The target is a DUF2867 domain-containing protein from Pseudomonadota, possibly a single domain of it. Its site is mostly helical, with hydrophobic side chains bordered by largely basic ones. The binder is an 82-residue, four-helix miniprotein. All structures and binding outcomes here are in silico predictions, not measurements.

Target sequence: MPLDTPVPADSLLARLAAERGAFADAYMLKFPRTVTLAEFVEAFYTTRLFKVERALIALFGRPSSDAMARAVAHGEGERLAVWTIEARRPDELLMHEDSGATRSWFKAEAGAAGTTLWFGSAVVPRRREPGGEPRFGRVFHALLGFHRWYSRALLKAAARQLG

Starting binder: DDLFAAFIALSPDMREAIRAAASGGEDSEEGYYVAHKVRAKLLEKLLELEAGRMSEEERREFRRGLDEYRRSLREMREILRQ

Predicted starting complex, target first:
């Protein structure tokens, strides 16, 4: 069961959230063997559950392949569908979504007993009008429960695929 | 690959709604709402296709997530009508 945890203070996600004033959250689970960042990210982007997102985006005209997912995960490509690499460390990846509104974040943290797998998101405020659009704040809160469920489901699916 | 084919074989009405929303952009209220409606349908289809590979507990948890999403979509529709 993935845990809803505070965003790690030294992470690319925390830095982004502080710099952009973004909402951010993070989820983690402990995986019982050593897994690299590349293996984790490739698994995440190729789960049957994540293929829901890839299919949605394909229906909006931006298809992707498992080869593109593998290339991005392993640092051999820059783009998967609407996502491009914004920043990378040996154990972290921060992905930029084309509109600029969201980010996805991954970390594979090595430990003595295995790997802690992290997945997180950021929602970057858009510059429209001072104070923003009140209806979009209410929409955001209406979706938050689903977002939390979906985030945990995606992380669990990645762990299951890693086996 | 068979999963993508199943998803792409959605009804013509859904594909037409997506095309109309795409011409308005995902940032439009209509496009944003359509994208969520489509995601909900894709998740329903995934559960349908995956049920034989899931435990009863896993199926229940997935249905609970879908039910929460449907509630969120109803709330979103009400908010966007304001």
């Amino acid at each position: 069961m993935p845990l809803d945890t505070p965003v790690p203070a030294d992470s690319l996600l925390a830095r982004l959230a502080a710099e952009r004033g973004a909402f951010a959250d993070a989820y983690m689970l402990k995986f019982p063997r050593t897994v690299t960042l590349a293996e984790f990210v490739e698994a995440f982007y190729t789960t049957r559950l994540f293929k829901v997102e890839r299919a949605l985006i394909a229906l909006f005209g931006r298809p992707s392949s498992d080869a593109m997912a593998r290339a991005v995960a392993h640092g051999e490509g820059e783009r998967l569908a609407v996502w491009t690499i914004e920043a990378r460390r040996p154990d972290e990846l921060l992905m930029h979504e084309d509109s600029g509104a969201t980010r996805s974040w991954f970390k594979a943290e090595a430990g003595a007993a295995g790997t802690t797998l992290w997945f997180g998101s950021a929602v970057v405020p858009r510059r429209r009008e001072p104070g923003g659009e009140p209806r979009f704040g209410r929409v955001f809160h209406a979706l938050l429960g689903f977002h939390r469920w979906y985030s945990r489901a995606l992380l669990k699916a990645a762990a299951r695929q890693l086996g | 690959d068979d999963l993508f084919a199943a998803f792409i074989a959605l009804s013509p009405d859904m594909r037409e709604a997506i095309r109309a929303a795409a011409s308005g952009g995902e940032d439009s209220e209509e496009g944003y709402y359509v994208a969520h409606k489509v995601r909900a349908k894709l998740l329903e289809k995934l559960l349908e296709l995956e049920a034989g590979r899931m435990s009863e507990e896993e199926r229940r948890e997935f249905r609970r997530g879908l039910d929460e999403y449907r509630r969120s979509l109803r709330e979103m529709r009400e908010i966007l009508r304001q």

The site centers on two target stretches, Arg48 to Phe60 and Arg135 to Arg160. Each variant makes substitutions in the template, the best binder so far, and is compared with it.

## Variant 1

What does Y32M/H36L/L46D do to the starting binder?

Result: Predicted affinity falls. Binder Leu46 lies against target Arg48, Leu49 and Val52; aspartate forms a salt bridge with Arg48 but loses Leu49, and a charge may suit this greasy patch poorly. Binder Leu36 keeps the contact with target Leu143, while Met32 gives it up.

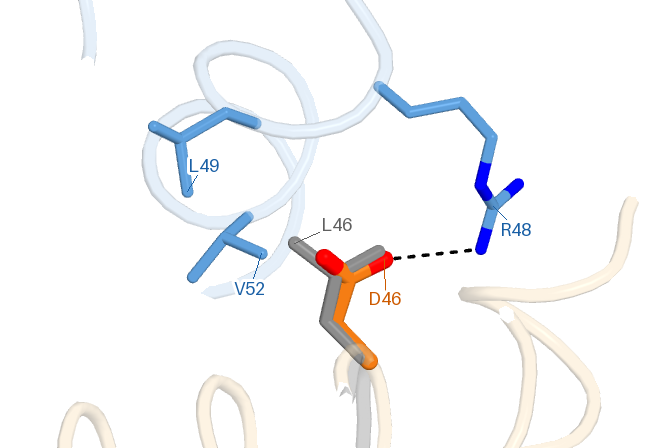
L46D beside target Arg48, Leu49 and Val52, with the old side chain gray, the new one orange and target residues blue. Here and below, any dashes link polar atoms that lie close in one sampled model; only those that persist from model to model count as bonds in the text.

## Variant 2

How does F4M/I8M/L46F fare?

Result: The calculation favors it, and it becomes the template. Binder Met4 and Phe46 keep their predecessors' partners, while Met8 extends from target Leu59 to Ala55 and Ala58. Binder Phe62 also gains target Leu49. Fuller hydrophobic packing is a plausible cause, though no single substitution can be credited.

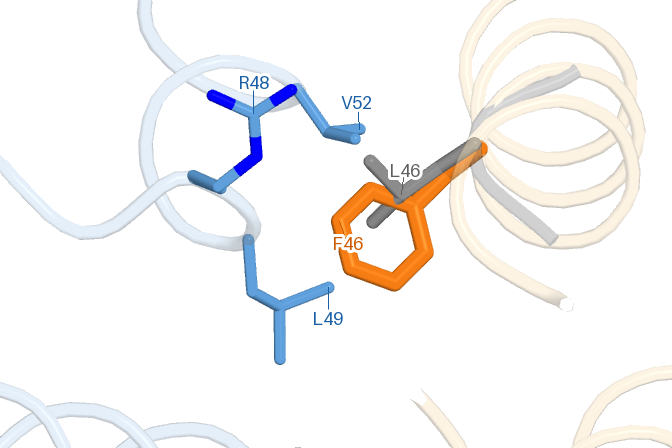
L46F with target Arg48, Leu49 and Val52.

## Variant 3

What follows from A5R/F7L/A22K?

Result: Computed binding goes up, and all three substitutions are carried forward. Binder Lys22 adds a contact with target Phe60, presumably through its hydrocarbon stem. Leu7 keeps target Val52 and Ala55 but releases Lys51, which binder Leu3 picks up. Position 5 has no steady contact before or after.

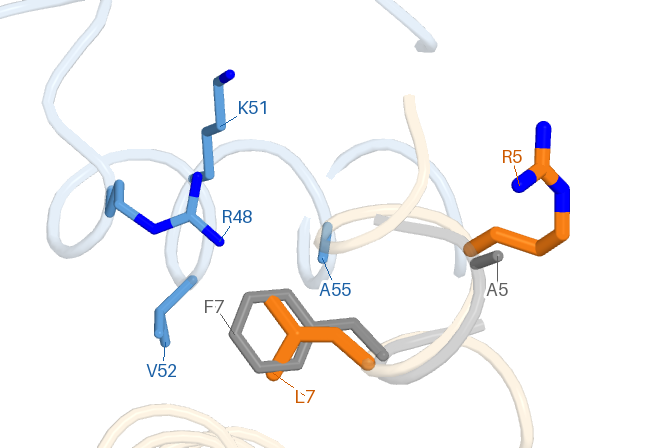
F7L and A5R with target Arg48, Lys51, Val52 and Ala55.

## Variant 4

What happens with L43F/E50M/R53Y in helix 3?

Result: It is a poorer predicted binder. Binder Phe43 adds target Leu49, but neighboring Arg39 packs less against target Glu53 and Phe146, perhaps through crowding. Met50 cannot keep the glutamate's salt bridge to target Arg48. Tyr53 removes a like charge near Arg48, along with the contact itself.

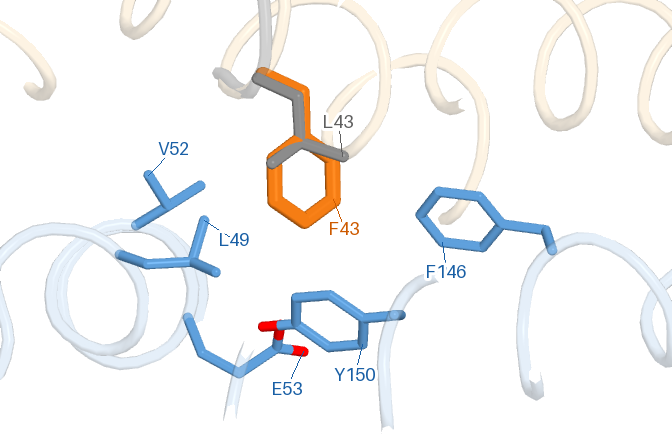
L43F with target Leu49, Val52, Glu53, Phe146 and Tyr150.

## Variant 5

How does the complex respond to M4S/K22Y/E68R?

Result: The substitutions are predicted to destabilize it. Binder Met4 covers target Lys51, Arg54 and Ala55, whereas the small, polar serine only grazes Lys51, the likeliest cost. Binder Tyr22 still meets target Phe60, and Arg68 still meets Gly145.

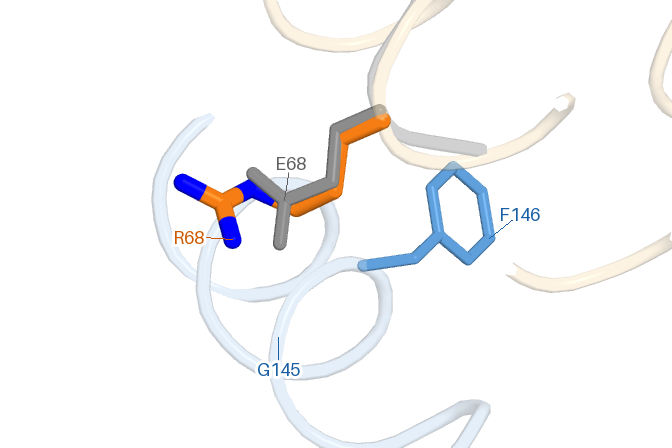
E68R with target Gly145 and Phe146.

## Variant 6

What is the effect of D1H/E61T/E75M?

Result: Predicted affinity holds about level, and the template stays. Two salt bridges disappear, from binder Asp1 to target Lys51 and from binder Glu61 to target Lys156. These peripheral pairs may add little because water competes for the charges. Met75 keeps the contact with target Ala142.

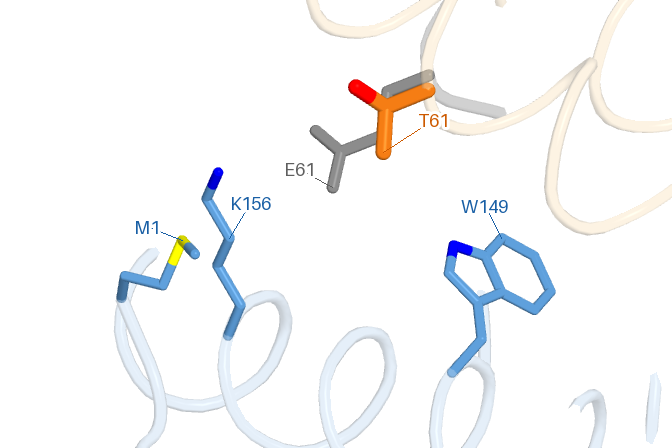
E61T with target Met1, Trp149 and Lys156.

## Variant 7

Where does R39V/E58W/E75L lead?

Result: Computed binding goes down sharply. Binder Arg39 lies across target Leu56 and Phe146 and pairs its charge with Glu53; the short valine retains only Leu56. Trp58 trades a salt bridge with target Arg160 for packing on Ala153, Lys156 and Arg160, while Leu75 keeps Ala142. Losing the central arginine probably matters most, though it is never changed alone.

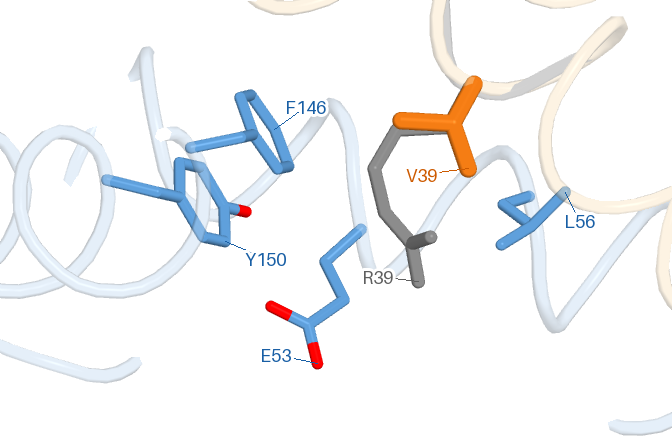
R39V with target Glu53, Leu56, Phe146 and Tyr150.

## Variant 8

What if M4F/M8I/K22A restores three starting residues?

Result: The calculation disfavors the reversion. Binder Phe4 exchanges target Lys51 for Ala58, Ile8 loses Ala58, and Ala22 no longer reaches Phe60. At least one of the template's long, flexible side chains therefore seems useful here.

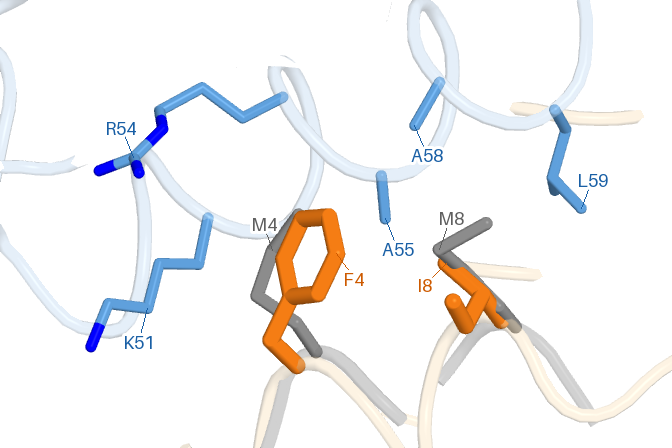
M4F and M8I with target Lys51, Arg54, Ala55, Ala58 and Leu59.

## Variant 9

What does I18K/L42Y/M76L change?

Result: Predicted affinity drops. Each position sheds a hydrophobic partner: binder Lys18 loses target Phe60, Tyr42 loses Leu59, and Leu76 loses Leu143. The lysine also sets a charge beside nonpolar target Leu59. Any of these could contribute.

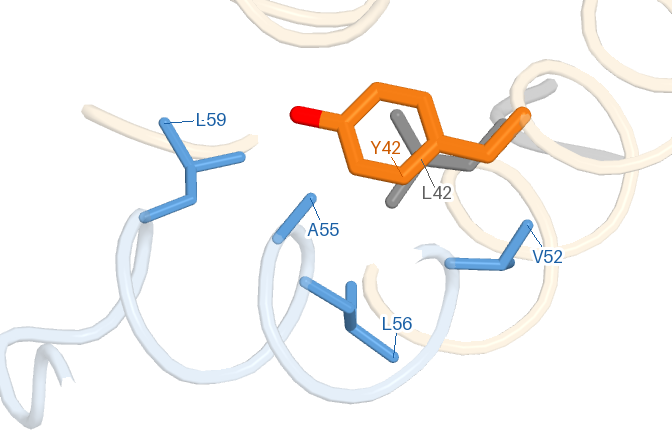
L42Y with target Val52, Ala55, Leu56 and Leu59.

## Variant 10

How does M8A/A51K/R64S compare?

Result: Computed binding is essentially unchanged, so the template is kept. Binder Ala8 retains target Leu59 but not Ala55 or Ala58, suggesting that methionine's extra reach is dispensable. Binder positions 51 and 64 have no lasting target contact in either form.

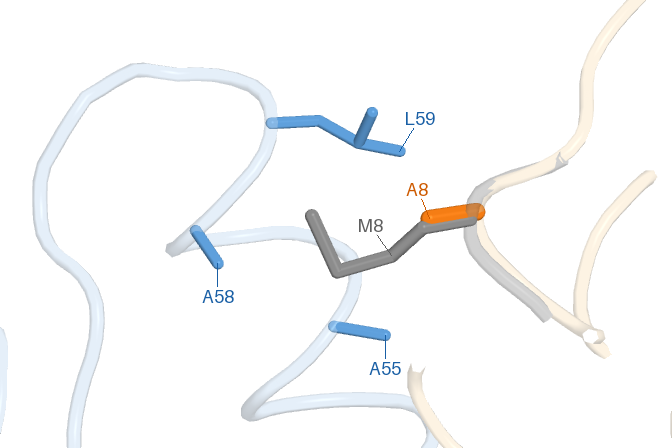
M8A with target Ala55, Ala58 and Leu59.

## Variant 11

What comes of L3E/I18F/Q82M?

Result: This is a poorer predicted binder. Binder Glu3 gains a salt bridge with target Arg48 but loses leucine's contact with Lys51. Phe18 keeps target Leu59 and Phe60, yet binder Lys22 comes off Phe60, possibly displaced by the ring. Met82 loses a faint touch on target Arg135.

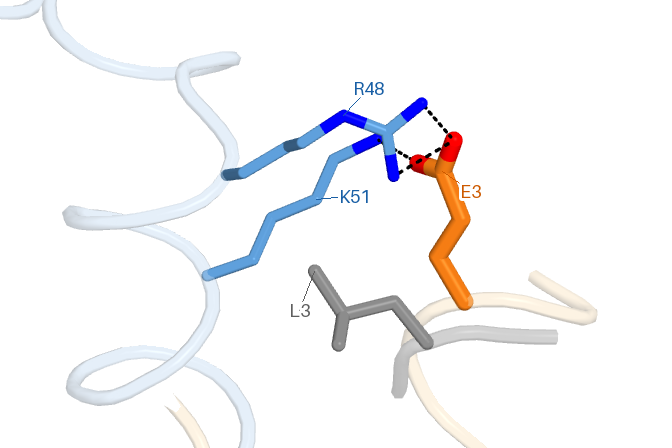
L3E with target Arg48 and Lys51.

## Variant 12

How is I18L/V38I/M76K judged?

Result: It is disfavored by the calculation. Binder Leu18 keeps target Leu59 and Phe60, and Ile38 adds Phe60 to Leu56. Lys76, however, loses target Leu143 and brings a charge against Val139. The salt bridge from binder Glu29 to target Arg135 also goes. As in variant 9, methionine may fit position 76 better, but both variants also alter Ile18.

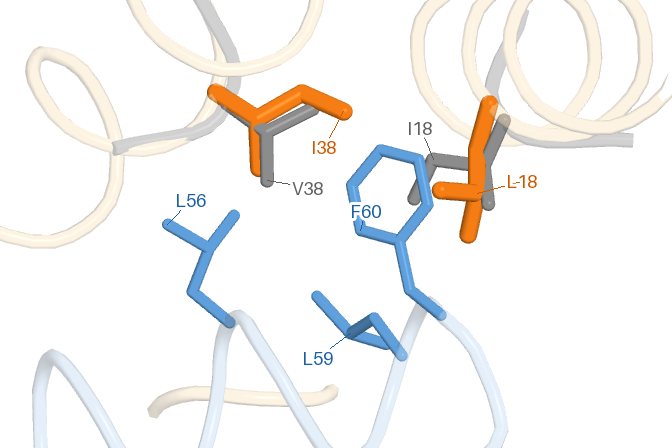
V38I and I18L with target Leu56, Leu59 and Phe60.

## Variant 13

What does L3I/E61D/E68K bring?

Result: Predicted affinity scarcely moves, and nothing is carried forward. Binder Ile3 meets target Arg48 and Lys51 just as leucine does. Asp61 swaps the salt bridge with target Lys156 for a hydrogen bond to Trp149. Lys68 adds target Phe146 to Gly145 without evident benefit.

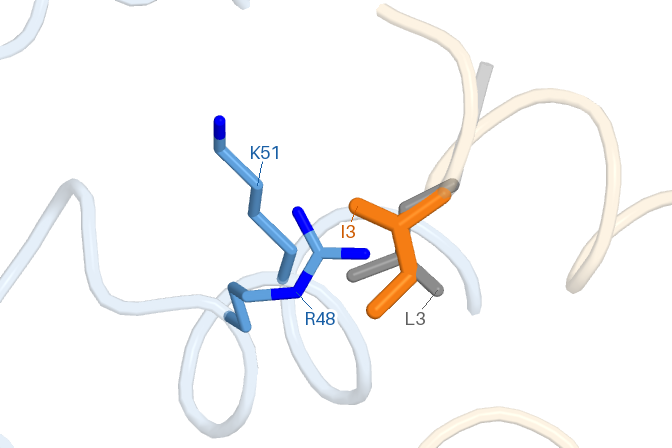
L3I with target Arg48 and Lys51.

## Variant 14

What happens under D27A/R53Q/E61R?

Result: The calculation shows no clear preference, and the template stands. Binder Ala27 loses a salt bridge with target Arg126, and Arg61 loses the one with Lys156, only brushing Met1 and Trp149. Gln53 removes the like charge near target Arg48. These outer charges seem to matter little, unless their effects cancel.

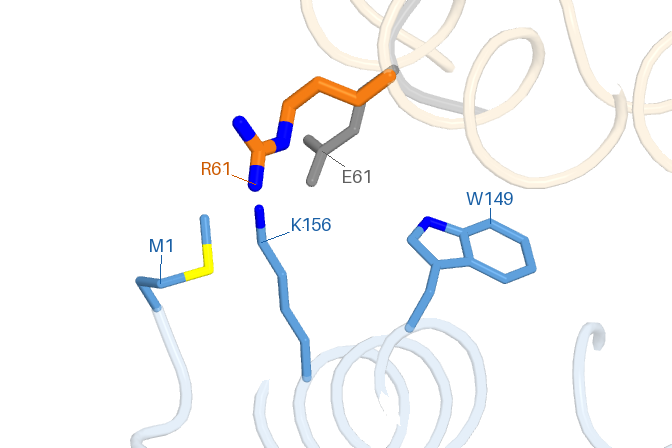
E61R with target Met1, Trp149 and Lys156.

## Variant 15

What do the larger side chains of A21L/E68W/I79W do?

Result: They are predicted to destabilize the complex. Binder Leu21 sits more fully on target Phe60, and Trp68 keeps Gly145. Trp79 trades target Arg135 for Ala142. Meanwhile binder Ala35, Ser72 and Glu75 lose target Phe60, Leu143 and Ala142 respectively, suggesting that the bulk displaces existing packing.

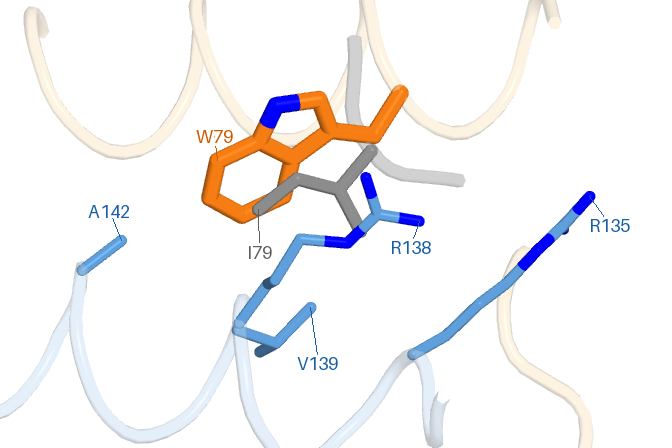
I79W with target Arg135, Arg138, Val139 and Ala142.

## Variant 16

How does L7G/M8F/L10I turn out?

Result: Predicted affinity falls steeply. Binder Gly7 loses target Val52 and Ala55, Phe8 finds no steady partner, and Ile10 only skims Leu59. Binder Asp1 and Leu3 lose contacts too. Glycine removes a side chain and tends to weaken helices, so helix 1 may be loosening from the target.

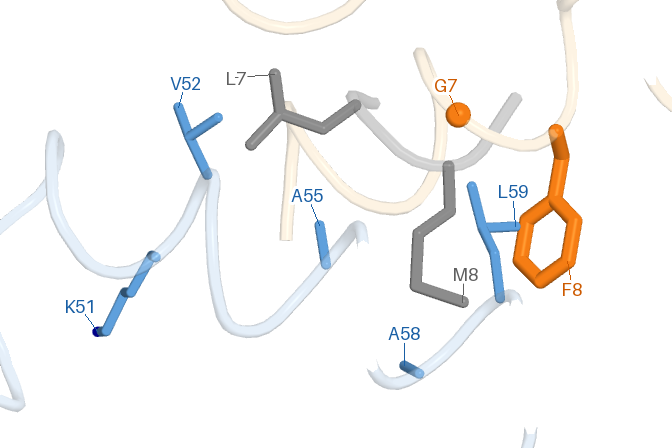
M8F and L7G with target Lys51, Val52, Ala55, Ala58 and Leu59.

## What the target wants

The best design is variant 3, which carries F4M/A5R/F7L/I8M/A22K/L46F. It is a far better predicted binder than the start, with a confidently modelled interface.

Final binder: DDLMRALMALSPDMREAIRAAKSGGEDSEEGYYVAHKVRAKLLEKFLELEAGRMSEEERREFRRGLDEYRRSLREMREILRQ

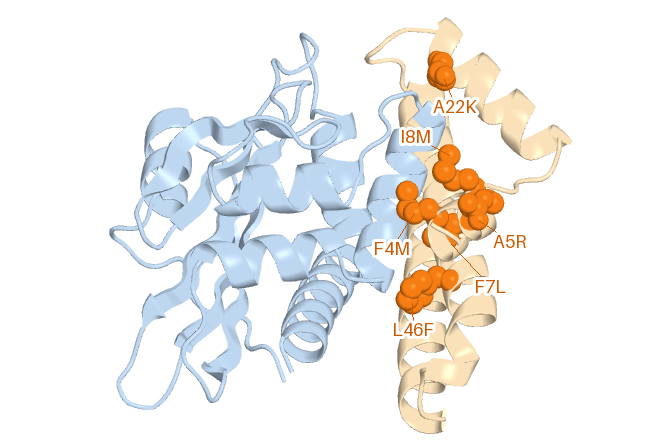
The whole final complex, with the target pale blue, the binder pale orange and side chains that differ from the start as orange spheres.

Since substitutions always come in threes, preferences at single positions are inferred. The predictions favor a continuous nonpolar face over target Leu49, Val52, Ala55, Leu56, Leu59 and Phe60, supplied by binder Met4, Leu7, Ile18, Leu42, Leu43 and Phe46, with the stem of Lys22 on Phe60. They also favor binder Arg39, which combines packing with a salt bridge to target Glu53, and Met76 and Ile79 over target Val139 and its neighbors.

Binder position 8 appears to accept alanine as well as methionine, and the outer salt bridges from positions 1, 27 and 61 look expendable. The predictions argue against charges at binder positions 18, 46 and 76, drastic shortening at 4, 7 or 39, and added aromatic bulk at 8, 42, 43 or 79.